# Side-chain changes in a minibinder against flavodoxin

The target is a bacterial flavodoxin: MVKINIIYCSGTGNTEAMANLISEGAKSAGADVQLINVSDADVDKVKNADVIVLGSPAMGDEVLEEEEMEPFVENISKEVKGKKVALFGSYGWGDGQFMRDWVERMEGYGADLIGEGLIVQDAPEGETEDQCREFGKALINS

The starting binder: QRQKHGPISPESFAQMKRLFRRLRELKKLVKDLEEFEEAAAEIEREAAEVPDDAAAPKAELREAIEKTKRKLQ

Backbone model:
Amino acid sequence: MVKINIIYCSGTGNTEAMANLISEGAKSAGADVQLINVSDADVDKVKNADVIVLGSPAMGDEVLEEEEMEPFVENISKEVKGKKVALFGSYGWGDGQFMRDWVERMEGYGADLIGEGLIVQDAPEGETEDQCREFGKALINS
Amino acid sequence: QRQKHGPISPESFAQMKRLFRRLRELKKLVKDLEEFEEAAAEIEREAAEVPDDAAAPKAELREAIEKTKRKLQ
């Protein structure tokens, strides 16, 4: 059984909604999924999973959430080398540049990225809810 | 009643990105509440001059400033 740890932060709930839908999709495909708020995460949560999934809203000038997710991502930079990693997040007024930058950053750390990072403007609704579930299902067969 | 983000002109977009960058740097450099409030007031005055097509990022900027003030108290 593939062990997937979804580690995320959320301000207004949009990224949390994505995390729940991704978890739902991965579980439906037979994964052992843990949903972990980044405030409760440590390096062992990265080491002990087959796939890690990281989620953050876009903040300000297209950066990750700065108080918890940014320090966490920096702290695990060496641990993700060769690790299967997927990325997701919501954005509001920007254009998703935060995710393009995040993908490039994780590739620079040597992560084995699954996909190109999933983004949703505002909250997942209808089609974008289905996209989150499918993103989760795809984590197993990467 | 959730609001969807509408389009923002390229000029307003660039102005707001610059103001957020200034706020991020201010948060790194200033840990005293009074000093933060003084510098952040300049950022808020400049944000007020950005056209209202940027209402959403203006609101986000104000909330980020208020959150930082609460943290520094």
């Amino acid at each position: 059984m593939v062990k997937i740890n979804i580690i995320y932060c959320s301000g207004t709930g949009n990224t949390e909604a994505m995390a729940n839908l991704i978890s739902e999709g991965a579980k439906s495909a037979g994964a052992d999924v843990q949903l972990i708020n980044v405030s409760d995460a440590d390096v062992d949560k990265v080491k002990n999973a087959d796939v890690i999934v990281l989620g953050s809203p876009a903040m300000g000038d297209e950066v990750l959430e700065e108080e918890e997710m940014e320090p966490f991502v920096e702290n695990i930079s060496k641990e993700v080398k060769g690790k299967k990693v997927a990325l997701f997040g919501s954005y509001g007024w920007g254009d998703g540049q935060f995710m393009r930058d995040w993908v490039e950053r994780m590739e620079g750390y040597g992560a084995d990225l699954i996909g190109e990072g999933l983004i949703v403007q505002d909250a997942p609704e209808g089609e974008t809810e289905d996209q989150c579930r499918e993103f989760g299902k795809a984590l197993i067969n990467s | 009643q959730r609001q969807k983000h509408g389009p923002i002109s390229p000029e307003s977009f660039a102005q707001m990105k610059r103001l957020f960058r200034r706020l991020r740097e201010l948060k790194k450099l200033v840990k005293d509440l009074e000093e933060f409030e003084e510098a952040a007031a300049e950022i808020e005055r400049e944000a007020a001059e950005v056209p209202d097509d940027a209402a959403a990022p203006k609101a986000e900027l104000r909330e980020a400033i208020e959150k930082t003030k609460r943290k520094l108290q």

Every structure and every shift in binding described here is a computer prediction, not a measurement.

## Helices 1 and 3 opposite the target's loops

In silico, the M16H+R24N mutant's affinity falls far below that of the starting design. Before the changes, the binder's Met16 rests against the target's Trp93, while Arg24, also on helix 1, forms salt bridges with the target's Asp61 and Glu66. The mutant cannot be placed reliably on the target, so its new contacts are unknown. Neither change is kept.

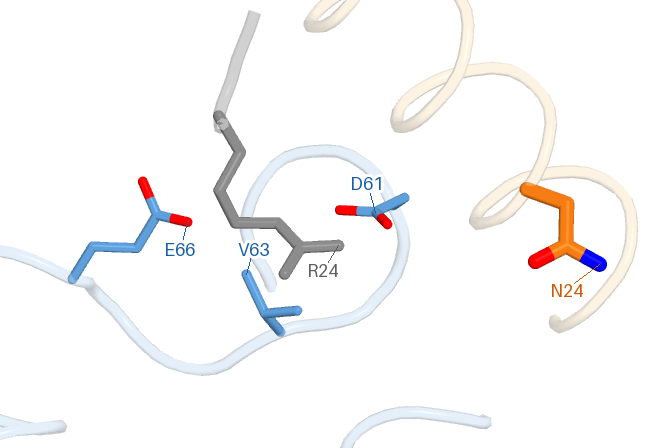
R24N in the double mutant, overlaid on the earlier pose, with the old side chain gray, the new one orange and the target's Asp61, Val63 and Glu66 blue. Dashes in these pictures mark polar contacts in a single prediction; some don't hold up in repeat predictions, and the text doesn't count them.

Computed for R24N alone: weaker binding to the target, again with no dependable pose. Asparagine is short and neutral, so it probably cannot replace arginine between the target's carboxylates. The drop is smaller than the double mutant's, suggesting that M16H adds harm of its own there. The starting design remains the running best.

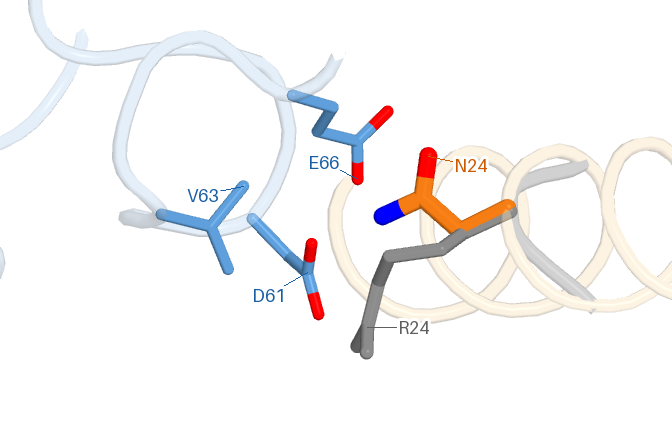
R24N alone, overlaid on the earlier pose beside the target's Asp61, Val63 and Glu66.

The F13K+K27R mutant should bind the target more tightly than the running best. On helix 1, Phe13 lies against the target's Trp93 and Gly94. Lys13 still leans on Trp93 and adds a hydrogen bond to its backbone, while Arg27 preserves the salt bridge that Lys27 makes with the target's Glu66. The hydrogen bond may help, but the changes come together and neither can be given the credit. Both are carried forward.

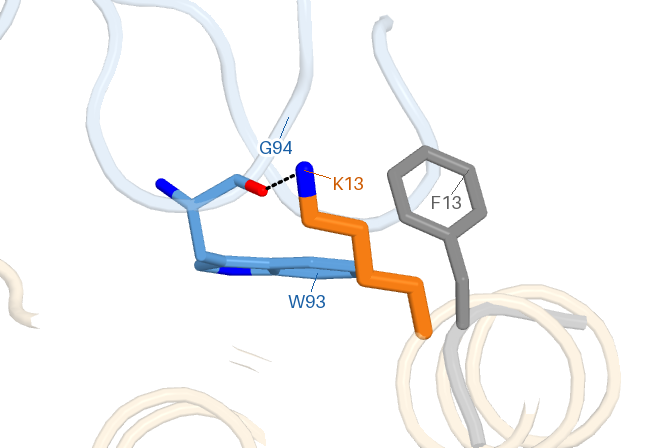
F13K beside the target's Trp93 and Gly94.

P57E is predicted to weaken binding sharply. The binder's Pro57, on helix 3, sits against the target's Trp93, and the mutant yields no trustworthy pose. A carboxylate is probably a poor substitute for a compact nonpolar ring next to the indole, especially on such an acidic surface. Pro57 stays.

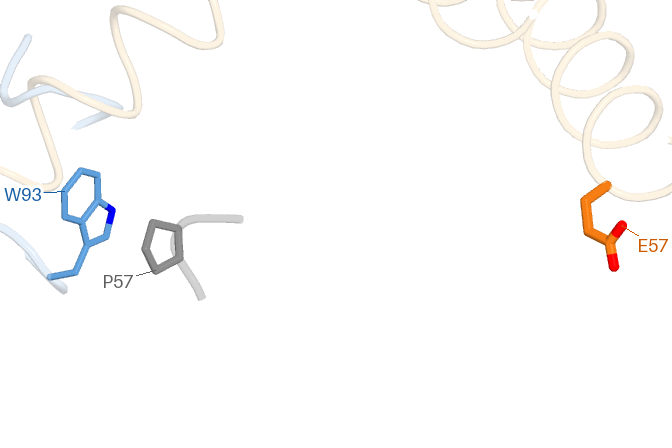
P57E, overlaid on the earlier pose beside the target's Trp93.

Think of K17F as a predicted upgrade to binding. Lys17, on helix 1, touches the target's Asp61 and Trp93 without forming a salt bridge. Phe17 keeps those neighbors and also reaches Glu62, so a broad ring plausibly fills this space better than a flexible chain. Elsewhere, the binder's Lys13 and Lys67 gain salt bridges to the target's Asp95 and Glu67, respectively, and its Ala56 meets Trp93. The binder's N-terminal loop loosens: Arg2 leaves the target's Ala123, Lys4 loses its salt bridge to Glu125, and His5 loses its backbone hydrogen bond to Asp122. This mutant becomes the running best.

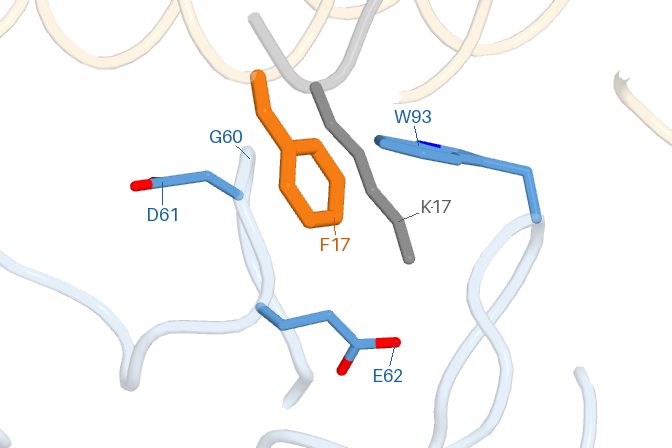
K17F among the target's Gly60, Asp61, Glu62 and Trp93.

In silico, the R27N mutant's affinity is on par with the running best. At this stage the binder's Arg27 only grazes the target's Glu66, and Asn27 makes no lasting contact, so there seems to be little to lose. Arg27 is retained.

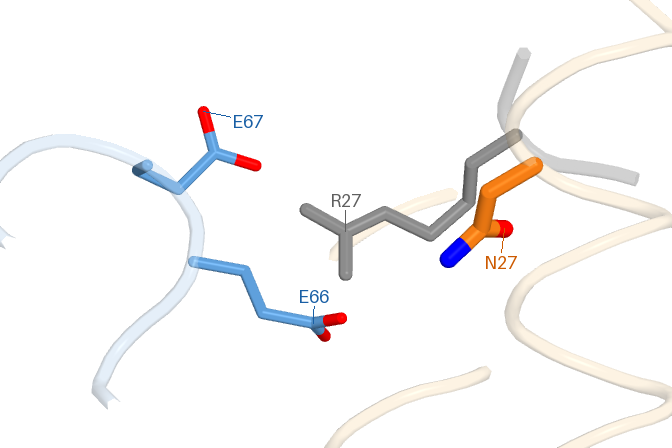
R27N near the target's Glu66 and Glu67.

## Around the target's Gly60, Asp61 and Trp93

Computed for F17A: much weaker binding to the target. Ala17 still touches the target's Asp61 but reaches neither Glu62 nor Trp93. Although the binder's Met16 comes into contact with Trp93, its Ala56 loses that contact, and the salt bridges from Lys13 to the target's Asp95 and from Arg24 to Asp61 disappear. The ring may therefore help seat the surrounding interface. Phe17 stays.

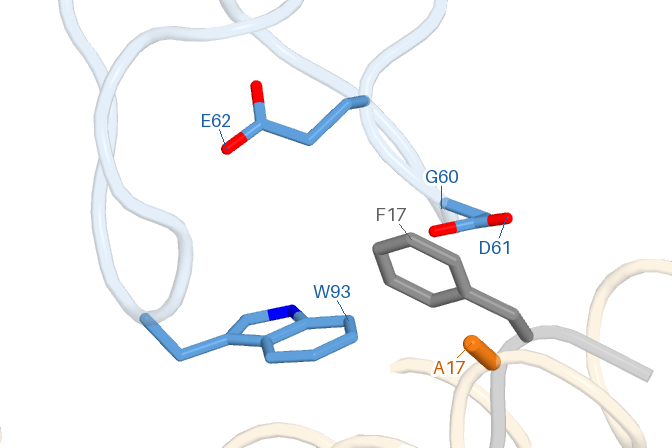
F17A among the target's Gly60, Asp61, Glu62 and Trp93.

The R21G+E60K mutant should bind far less tightly than the running best. Arg21, on helix 1, pairs with the target's Asp61, while Glu60, on helix 3, hydrogen-bonds to the target's Trp93 and the backbone of Gly60. No reliable pose emerges for the mutant. Glycine removes a charge and can destabilize a helix, and a lysine side chain cannot accept hydrogen bonds as glutamate does. Either or both could be responsible, and both are dropped.

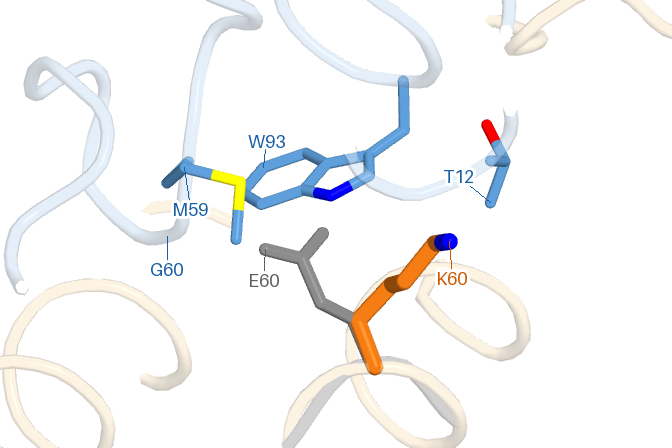
E60K, overlaid on the earlier pose beside the target's Thr12, Met59, Gly60 and Trp93.

A56L is expected to weaken binding greatly. On helix 3, Leu56 touches the target's Trp93 just as Ala56 does, but the binder's His5 loses contact with that ring and Lys13 loses its salt bridge to the target's Asp95. The added bulk probably nudges the partners out of their close fit. Ala56 is kept.

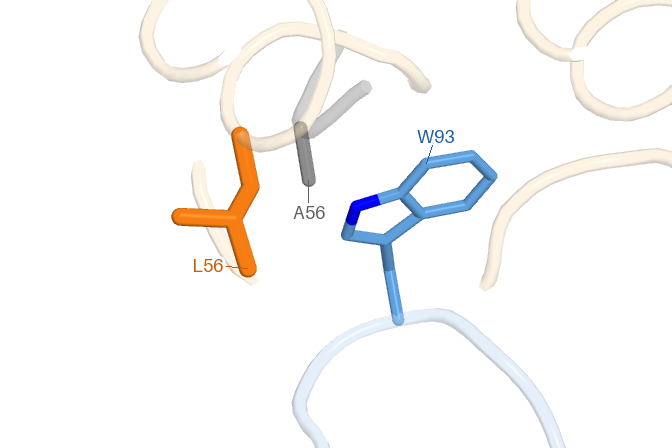
A56L beside the target's Trp93.

Think of A64Q as an upgrade to modelled binding. Ala64, on helix 3, has no persistent contact, whereas the longer Gln64 just brushes the target's Met59, Gly60 and Glu66. The binder's Lys71 also settles against the target's Glu67. Glutamine may fill a little space at a polar edge, though such light contacts do not fully explain the gain. This mutant is now the running best.

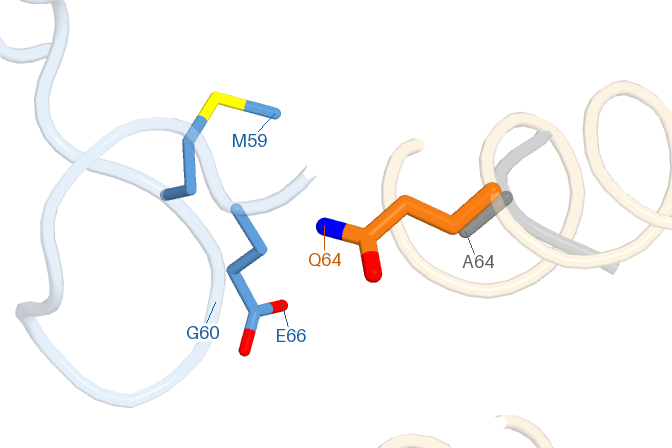
A64Q near the target's Met59, Gly60 and Glu66.

In silico, the R2H+F17Y mutant's affinity declines steeply relative to the running best. Arg2, in the binder's loop, has no stable contact by now, while Phe17 lies against the target's Asp61, Glu62 and Trp93. The mutant's placement is uncertain. Tyrosine's hydroxyl might fit poorly in a snug site, but neither change is tested alone, and both are discarded.

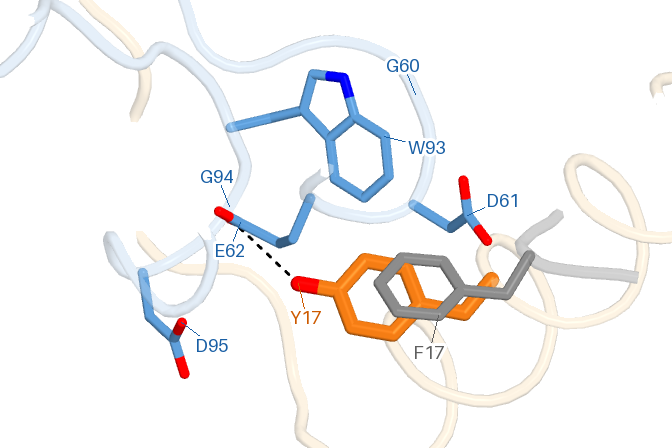
F17Y with target residues including Asp61, Glu62, Trp93 and Asp95.

## The binder's helix 2 and N-terminal loop

Computed for E49G: essentially unaltered binding to the target. Neither Glu49 nor Gly49, on helix 2, holds a contact with flavodoxin, which fits a position outside the interface. The change is not adopted.

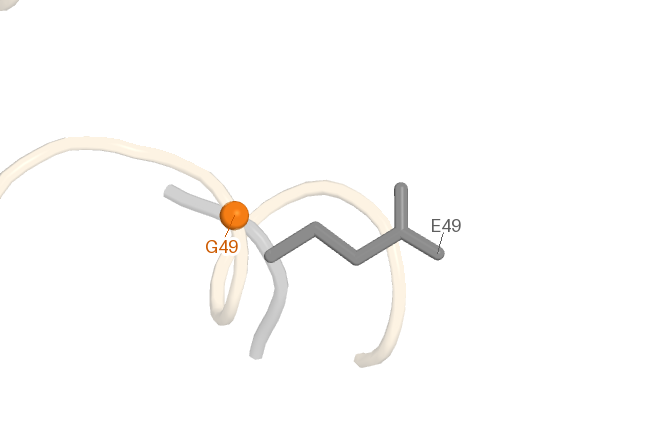
E49G, with no target residue near enough to draw.

The K4R mutant should bind about as well as the running best. Lys4, in the binder's loop, only skims the target's Asp122, and Arg4 keeps the charge but finds no regular partner. Lys4 stays.

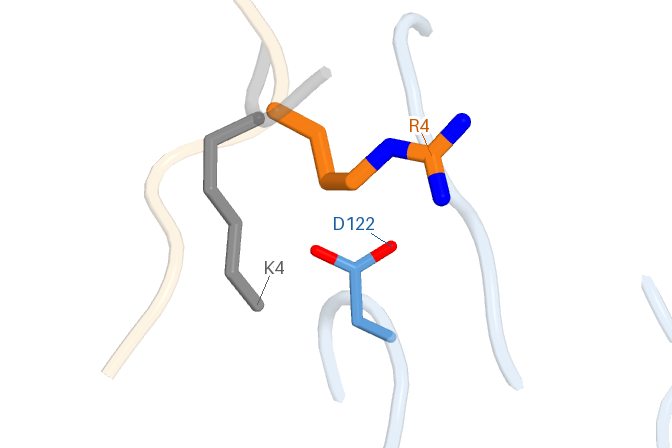
K4R near the target's Asp122.

Q3P has no appreciable effect on predicted binding. Neither Gln3 nor Pro3 engages the target steadily, and this end of the binder's loop apparently tolerates proline's stiffer backbone. The running best is unchanged.

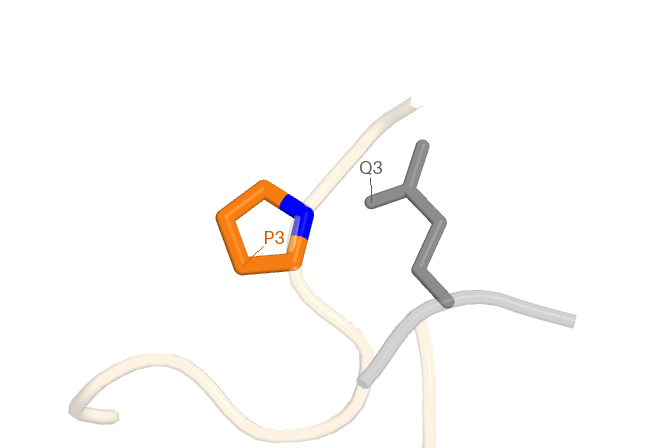
Q3P, with the old binder overlaid on the new pose and no target residue near enough to draw.

## The aromatic side chains of helix 1

Think of F17I as a large downgrade to predicted binding. Ile17 keeps contact with the target's Asp61 and Trp93 but misses Glu62. The binder's Lys13 comes to rest on Trp93, while Ala56 loses touch with it. Hydrophobicity alone seems insufficient: like alanine, the branched isoleucine lacks the reach and flat face of phenylalanine. Phe17 is retained.

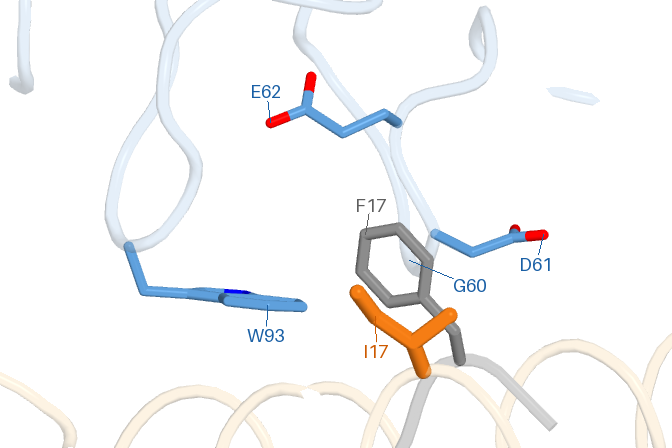
F17I among the target's Gly60, Asp61, Glu62 and Trp93.

In silico, the F20W mutant's affinity drops far below the running best. The binder's Trp20 touches the same target residues as Phe20, namely Gly60, Asp61 and Trp93, but the surroundings shift. The binder's Lys13 trades its salt bridge with the target's Asp95 for contact with Trp93 and a hydrogen bond to that residue's backbone. Met16 also meets Trp93, Ala56 leaves it, and Arg24 parts from the target's Val63. The larger ring probably forces a less favorable seating, and Phe20 stays.

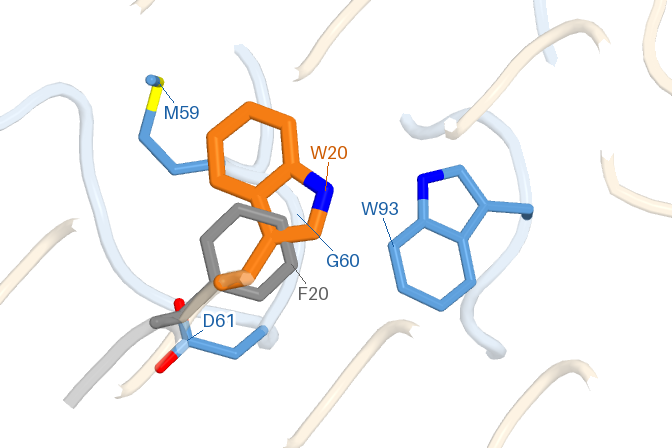
F20W beside the target's Met59, Gly60, Asp61 and Trp93.

## The whole interface

The overall best design carries F13K+K17F+K27R+A64Q. It is predicted to bind far better than the starting design, and its interface is modelled with confidence.

Its sequence: QRQKHGPISPESKAQMFRLFRRLRELRKLVKDLEEFEEAAAEIEREAAEVPDDAAAPKAELREQIEKTKRKLQ

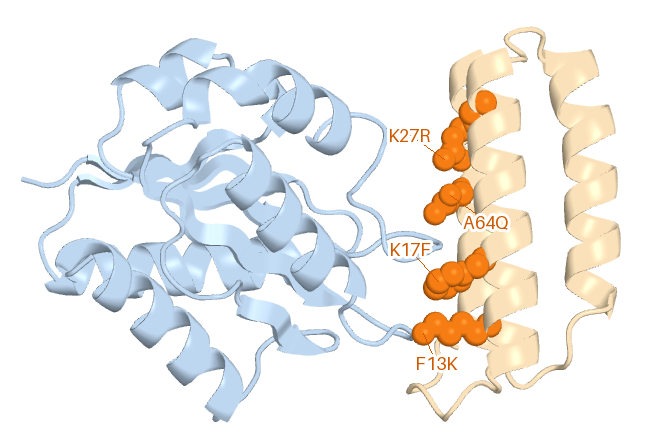
The final complex, with the target pale blue, the binder pale orange and the side chains that differ from the start shown as orange spheres.

The predictions favor a binder that fits closely around flavodoxin's Trp93 and the neighboring Gly60 to Glu62 loop. Phenylalanine is preferred at binder positions 17 and 20, with compact Ala56 and Pro57 on helix 3. The binder's His5 and Ile8 also line Trp93, and Glu60 supplies hydrogen bonds, although none of these three is changed on its own.

Around that center, the models favor long, positive side chains facing the target's acids: Lys13 at Asp95, Arg21 at Asp61, Arg24 at Asp61 and Glu66, and Lys67 and Lys71 at Glu67. The most direct evidence is for Arg24. Arg27 also pairs with Glu66 in the final model but appears replaceable when tested, and glutamine is favored over alanine at binder position 64.

The predictions argue against alanine or isoleucine at binder position 17, extra bulk at 20 or 56, glutamate at 57 and a short neutral residue at 24. His16, Tyr17, Gly21 and Lys60 are suspect, though each appears only in a double mutant. The changes tried at positions 3, 4 and 49 leave computed binding about the same.